# Side-chain preferences at a nanobody interface with a DUF1870 protein

The target is a DUF1870 family protein from Gammaproteobacteria. The site considered here is a largely helical surface, together with the loop at the protein's N-terminus.

Target sequence: MSWSKLNNFELQALRKLLCLDVSEAAELIGGVTNRTWQYWEVGRNEIPCEIDYEMYGLTSLRNQLIDKSVEEVELGDLGPLRWYHMFEPKNGERKDGHIYFIDDYPACNKVHWRLHQSVLAYLFAEGGEVELDANAPLNKESYIYKWFNFLTDEQLEDAKNEEIFRQKGIID

The binder is a nanobody of 115 residues, with this starting sequence: EVQLVESGGGLVQTGDSLRLSCAASGSLYDFNIMAWFRQAPGKQRELVARVIVGSPAQYADFAKVRFTISRDTAKQTVYLQMSSLRPEDTAVYYCAVSDVDGSYWGQGTQVTVSS

Modelled complex:
Amino acid sequence: MSWSKLNNFELQALRKLLCLDVSEAAELIGGVTNRTWQYWEVGRNEIPCEIDYEMYGLTSLRNQLIDKSVEEVELGDLGPLRWYHMFEPKNGERKDGHIYFIDDYPACNKVHWRLHQSVLAYLFAEGGEVELDANAPLNKESYIYKWFNFLTDEQLEDAKNEEIFRQKGIID
Amino acid sequence: EVQLVESGGGLVQTGDSLRLSCAASGSLYDFNIMAWFRQAPGKQRELVARVIVGSPAQYADFAKVRFTISRDTAKQTVYLQMSSLRPEDTAVYYCAVSDVDGSYWGQGTQVTVSS
């Protein structure tokens, strides 16, 4: 089975699909200058295979998030989704390597914030039944919320059990 | 923090087989992509093999007959089985894995194929 490397137009198309501007992609994905990234997108320089890999990784993740979220839309379970219209990083990120959220804004990986916007835009544009609202209450049962707070399925179940324990006063 | 550690490289002769291993030293959460890359001296890094969740494995042209990517999810380990090795396969081989939390790269293992 042959592998097809991204060409310069496909690189630009995926960047836009992921809601990344050039400076964000260059810094956070490429570890390079804006000029270097632009030269890849106009075809002046060859795209490194690492960039090809990272872009396919993000788009595959986007597809998974969409597929799981569409199932929830079809069940009528989502309601309005919280739209984070600006990036608000928090000081003092957690040191355990995993971040799950305690307030209205997650501890942010900026690329994941943009990916979250990209997924929500898809759900809105394709469904028409999904509303985006900067003040929507958090739907902590939705897959997209659980993912944006950097939780796996196992950690999501543990976090759910912990929240239940807190509500019952068993833990703080 | 997840760290990937490659092993299984070494000096072999033309025609030999090797199996490279890539073990995660932390918790990986639902893999999204796994891949092997290689970099020969003076050359750019290139893809060898890749698996995207839900899709068949993909191989570079030089690898699609001779190399096989696989994994053992219970051990959080990715493999590259290489057969019929040639001197042009001499390179540092890197594994990469991404999951829902991030993208991780190993530091590489050297494979040297003598004529």

In the starting complex, the target's Y53 lies among side chains from the binder's CDR1, CDR3 and framework. The acidic target residues E50, D52 and E54 flank it, while G57, S60, L61 and Q64 follow along the helix. Every structure and effect described here comes from computational prediction, not from measurement. Each variant is built on, and compared with, the best design so far, called the parent.

## 1. I52R/V97K/S103N

Three binder residues change together. I52 in CDR2 grazes the target's S60, while in CDR3 the V97 backbone hydrogen-bonds to target Y53 and S103 to target E54. In short, the prediction is much worse binding.

The variant cannot be placed reliably on the target, so no new contacts can be described and no single swap can be blamed. The starting design remains the parent.

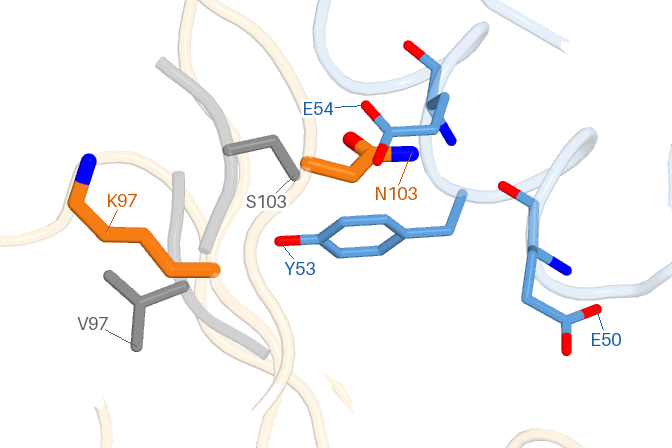
S103N and V97K are laid onto the parent's pose near target E50, Y53 and E54, with old side chains gray, new ones orange and target residues blue. Here and below, any dashes link polar atoms that lie close in one sampled model; the text goes by what most predictions agree on, which may be fewer bonds.

## 2. I33Q

The binder's I33, in CDR1, rests against target Y53, Y56 and G57. When I33Q is applied, binding is expected to strengthen.

Glutamine stays against target Y53 and adds hydrogen bonding, including to that residue's backbone, although binder N32 loses its bond to target Q64. An amide able to pair with the main chain plausibly suits this spot better than a purely nonpolar group. I33Q is carried forward.

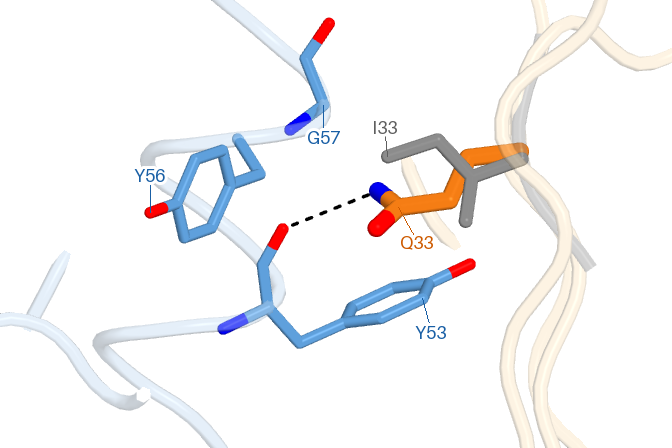
I33Q is shown with target Y53, Y56 and G57.

## 3. Y29E/S55Q/S98R

In the binder, Y29 of CDR1 lies against target L151 and Q155, S55 of CDR2 has no stable partner, and S98 of CDR3 hydrogen-bonds to target Y53. The combination can be regarded as roughly neutral for predicted binding.

The pose shifts. R98 lies along target Y53, E54 and L58 and forms a salt bridge with E54, while Q55 brushes target S60. However, E29 disengages, and binder W105 leaves target Y53. Gains and losses may cancel, though the swaps cannot be judged separately. None is kept.

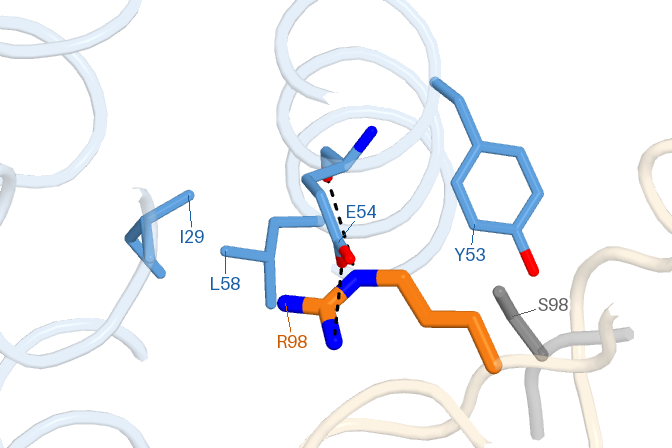
S98R is shown with target I29, Y53, E54 and L58.

## 4. L28E

The binder's L28, in CDR1, touches K160 and I164 near the target's C-terminus. Computed binding strength for L28E seems about level with the parent's.

Glutamate finds no lasting partner, which suggests that the leucine's peripheral contacts contribute little. The parent is retained.

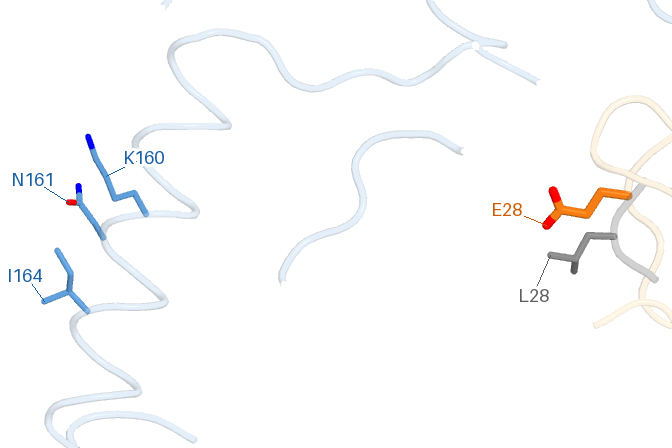
L28E is shown with target K160, N161 and I164.

## 5. S103G

This swap removes the CDR3 side chain that hydrogen-bonds to target E54. For the binder carrying S103G, modelled association is strongly disfavored relative to the parent.

Glycine hardly reaches target E54, and binder S98 also loses its side-chain bond to target Y53. The serine hydroxyl probably helps hold CDR3 against the helix, and glycine's flexibility may compound its loss. S103 stays.

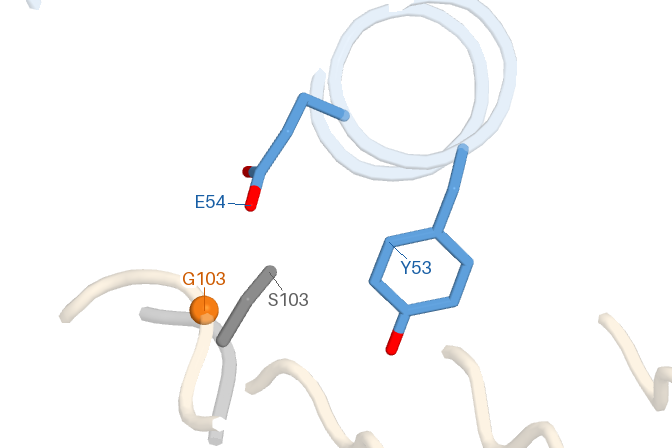
S103G is shown with target Y53 and E54.

## 6. L28M

Methionine, a more flexible nonpolar residue, replaces the binder leucine that meets target K160 and I164. The prediction for L28M, briefly, is little change in binding.

M28 makes no persistent contact, and binder P56 parts from target M1. Neither loss appears to matter much, and the swap is not adopted.

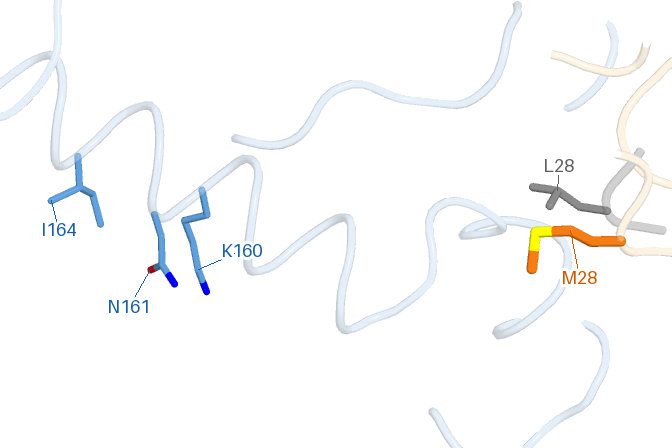
L28M is shown with target K160, N161 and I164.

## 7. L28H

The same binder leucine, beside target K160 and I164, gives way to a polar ring. With L28H applied, predicted binding should persist essentially unchanged.

Histidine hydrogen-bonds to target E154, and binder Y29 gains contact with target T152. Since acidic, nonpolar and polar replacements all fare alike, position 28 seems to bear little of the interaction. The parent keeps its leucine.

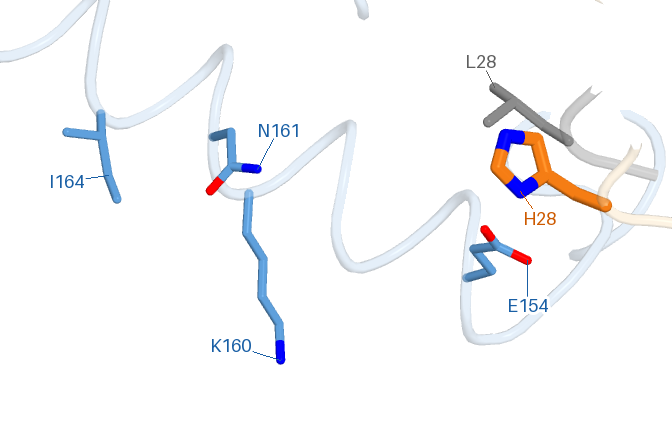
L28H is shown with target E154, K160, N161 and I164.

## 8. S98Y

The binder's S98, in CDR3, hydrogen-bonds to target Y53 through both backbone and side chain. S98Y can be thought of as an upgrade to predicted binding.

Tyrosine preserves the backbone bond and spreads across target Y53, E54, G57 and L58. Because G57 has no side chain, the ring probably fills a hollow that serine leaves open. Nearby, binder N32 trades its bond to the target's G57 backbone for one to Q64 and contact with L61, and the binder's D101 backbone bonds to target H112. S98Y joins I33Q in the parent.

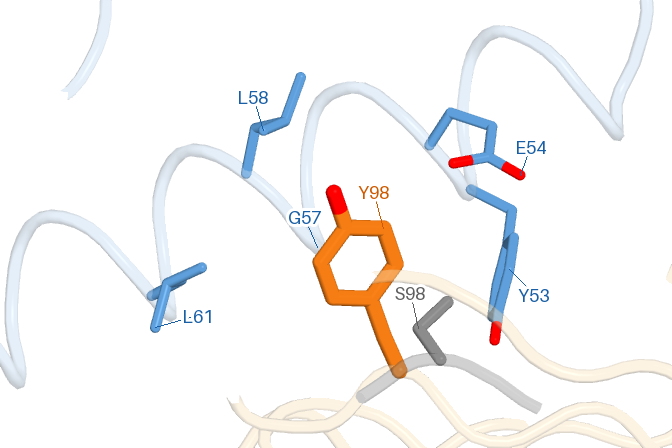
S98Y is shown with target Y53, E54, G57, L58 and L61.

## 9. Y98W

A larger aromatic residue replaces the binder tyrosine covering target Y53, E54, G57 and L58. Modelled binding strength for Y98W appears lower than for the parent.

Tryptophan covers much the same surface and hydrogen-bonds to target E54, so its own contacts do not readily explain the decline. Binder N32 does lose touch with target L61, hinting that the extra bulk disturbs its neighbors. Y98 is retained.

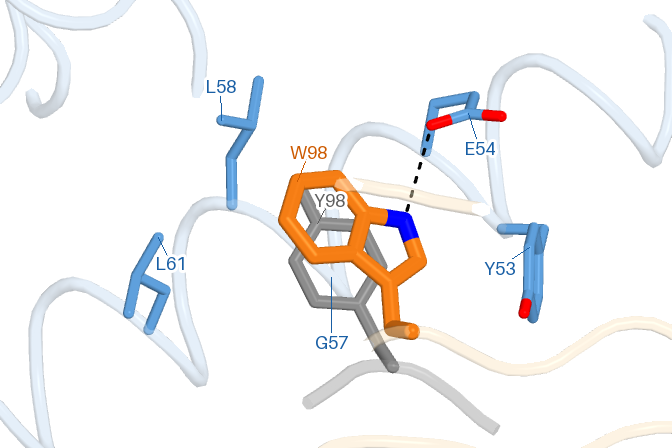
Y98W is shown with target Y53, E54, G57, L58 and L61.

## 10. V53R

The binder's V53, in CDR2, only skims target S60 and Q64. For the binder carrying V53R, computed association is on par with the parent.

Arginine merely brushes target S60 and forms no salt bridge, which may be why its charge adds nothing. Binder D30 and N32 gain hydrogen bonds to target Q64 and S60, respectively, while D101 loses its bond to target H112. The parent is unchanged.

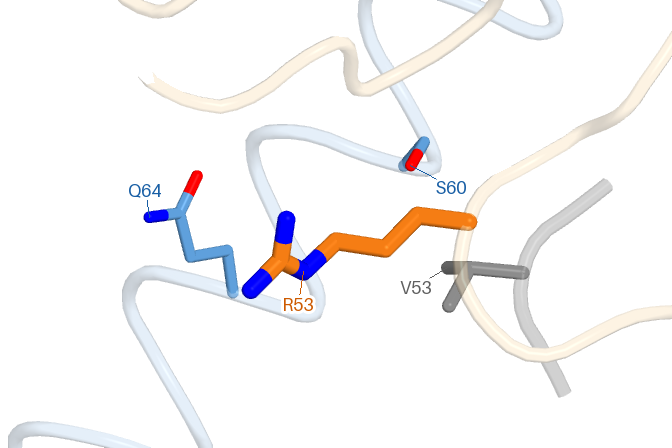
V53R is shown with target S60 and Q64.

## 11. S103D

In the current parent, binder S103 sits against target Y53 as well as bonding to E54. Put briefly, S103D is predicted to bind far worse.

No dependable pose emerges. A likely explanation is that aspartate replaces a hydrogen-bond donor with a negative charge beside the target's acidic E54. Together with the glycine result, this points to a need for the small hydroxyl, and serine is kept.

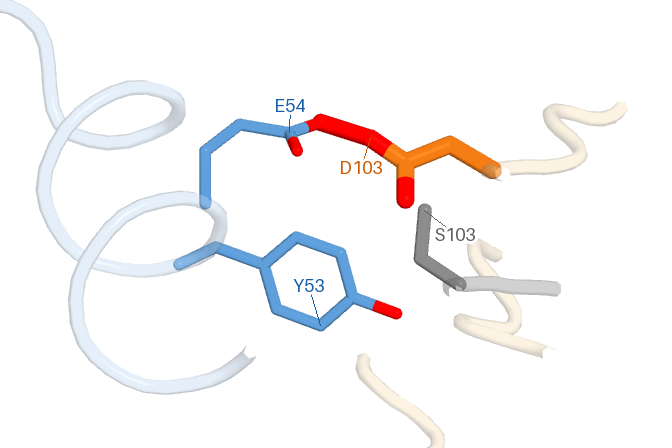
S103D is shown with target Y53 and E54.

## 12. Q33D/R50V/A57S

The binder's Q33 contacts target Y53 and bonds to its backbone. In CDR2, R50 lies against target W3 and Y56 and forms a salt bridge with D52, while A57 grazes target M1. When Q33D/R50V/A57S is applied, binding is expected to weaken sharply.

The binder shifts on the target. V50 retains only target W3, D33 reaches target W3 and S60 but loses the bond to the Y53 backbone, and S57 has no stable contact. Binder N32 releases target S60, L61 and Q64, as binder F31 moves onto target L61, K68 and Y143. Removing a positive charge and adding a negative one near an acidic helix is plausibly costly, though the swaps' effects cannot be separated. All are discarded.

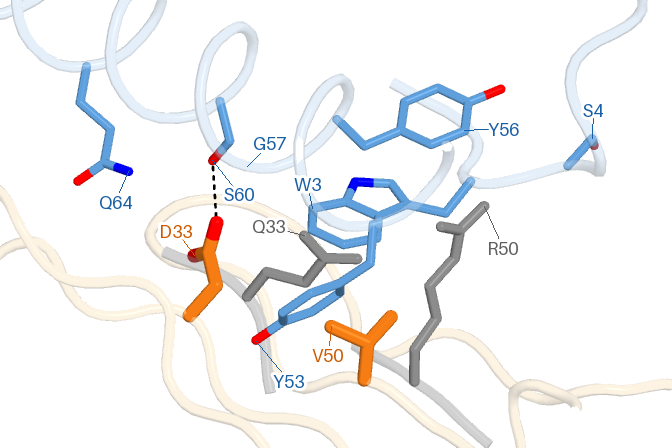
Q33D and R50V are shown with target W3, S4, Y53, Y56, G57, S60 and Q64.

## 13. A57P

Proline replaces the binder's CDR2 alanine that lightly touches target M1. A57P is best read as neutral for modelled binding.

The contact stays marginal, and binder D101 loses its backbone bond to target H112. This edge position apparently accepts a more rigid backbone without profiting from it. The parent stands.

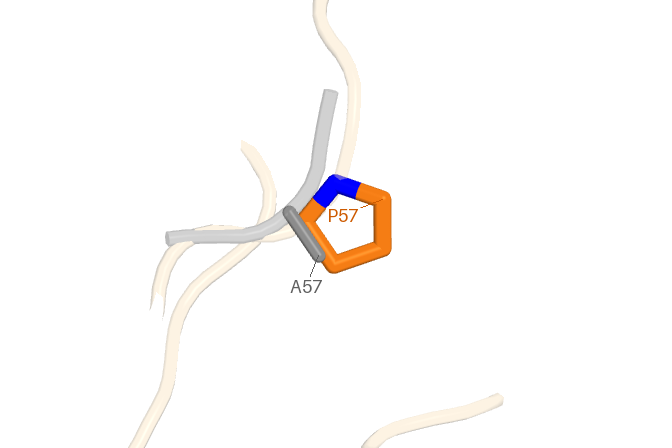
A57P is shown with no target residue close enough to be drawn.

## 14. R50K

The binder's R50 pairs with target D52 and leans on target W3 and Y56. Predicted binding strength for R50K seems level with the parent's.

Lysine keeps the salt bridge but gives up both aromatic contacts. Binder Q33 now reaches target Y56, and binder A57 and Q58 bond to the target backbone at M1 and S4. The positive charge may be what matters most here, although these adjustments could also compensate. Arginine remains in the parent.

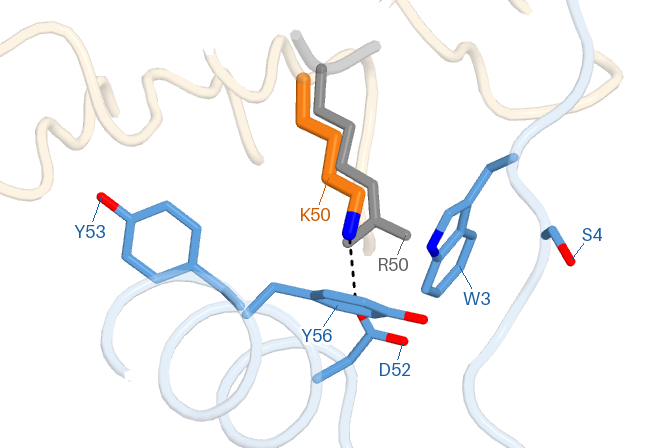
R50K is shown with target W3, S4, D52, Y53 and Y56.

## 15. N32L/V53R/D99L

The binder's N32, in CDR1, touches target L61 and hydrogen-bonds to S60 and Q64. Its V53 skims target S60 and Q64, and D99 in CDR3 just reaches target L61. For the binder carrying N32L/V53R/D99L, predicted association is favored over the parent.

L32 settles against target S60, L61 and Q64 without hydrogen bonds, and binder V100 gains contact with target L61. R53 only grazes target Q64, and L99 has no steady partner. Better nonpolar cover for target L61 is a plausible cause, as is the removal of a negative charge near it. V53R alone makes little difference, which points toward the leucines without isolating either. All three swaps are carried forward.

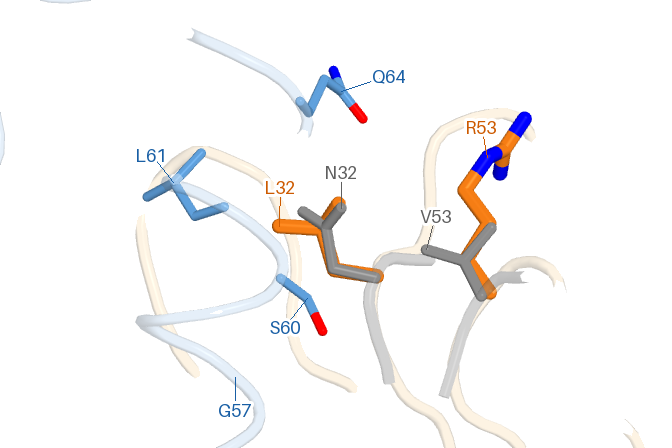
N32L and V53R are shown with target G57, S60, L61 and Q64.

## The resulting design and the target's preferences

The best design overall carries N32L/I33Q/V53R/S98Y/D99L. It is predicted to bind far better than the starting nanobody, and its interface is modelled with confidence.

Final sequence: EVQLVESGGGLVQTGDSLRLSCAASGSLYDFLQMAWFRQAPGKQRELVARVIRGSPAQYADFAKVRFTISRDTAKQTVYLQMSSLRPEDTAVYYCAVYLVDGSYWGQGTQVTVSS

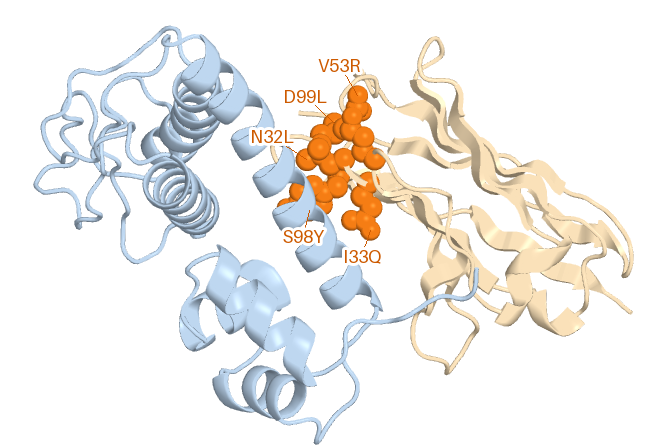
The whole final complex is shown with the target pale blue, the binder pale orange and side chains that differ from the start as orange spheres.

The predictions favor a binder that encloses the target's Y53 and covers the helix beyond it. The clearest gains come from glutamine at binder position 33, which bonds to the target backbone, and tyrosine at 98, which lies over target G57 and L58. Leucine at 32 appears to suit target L61, though the evidence comes only from a combined variant. The binder's framework completes the interface, with F37 and W105 against target Y53, R45 paired with target E50, and L47 against target W3, but no variant tests these positions.

The target's acidic residues appear to need complementary partners: serine at binder position 103 for E54, and arginine or lysine at 50 for D52. Binder positions 28, 53 and 57 tolerate the single swaps examined but gain nothing from them. The predictions argue against glycine or aspartate at 103, against enlarging tyrosine 98 to tryptophan, and against a combination that makes 33 acidic while removing the positive charge at 50.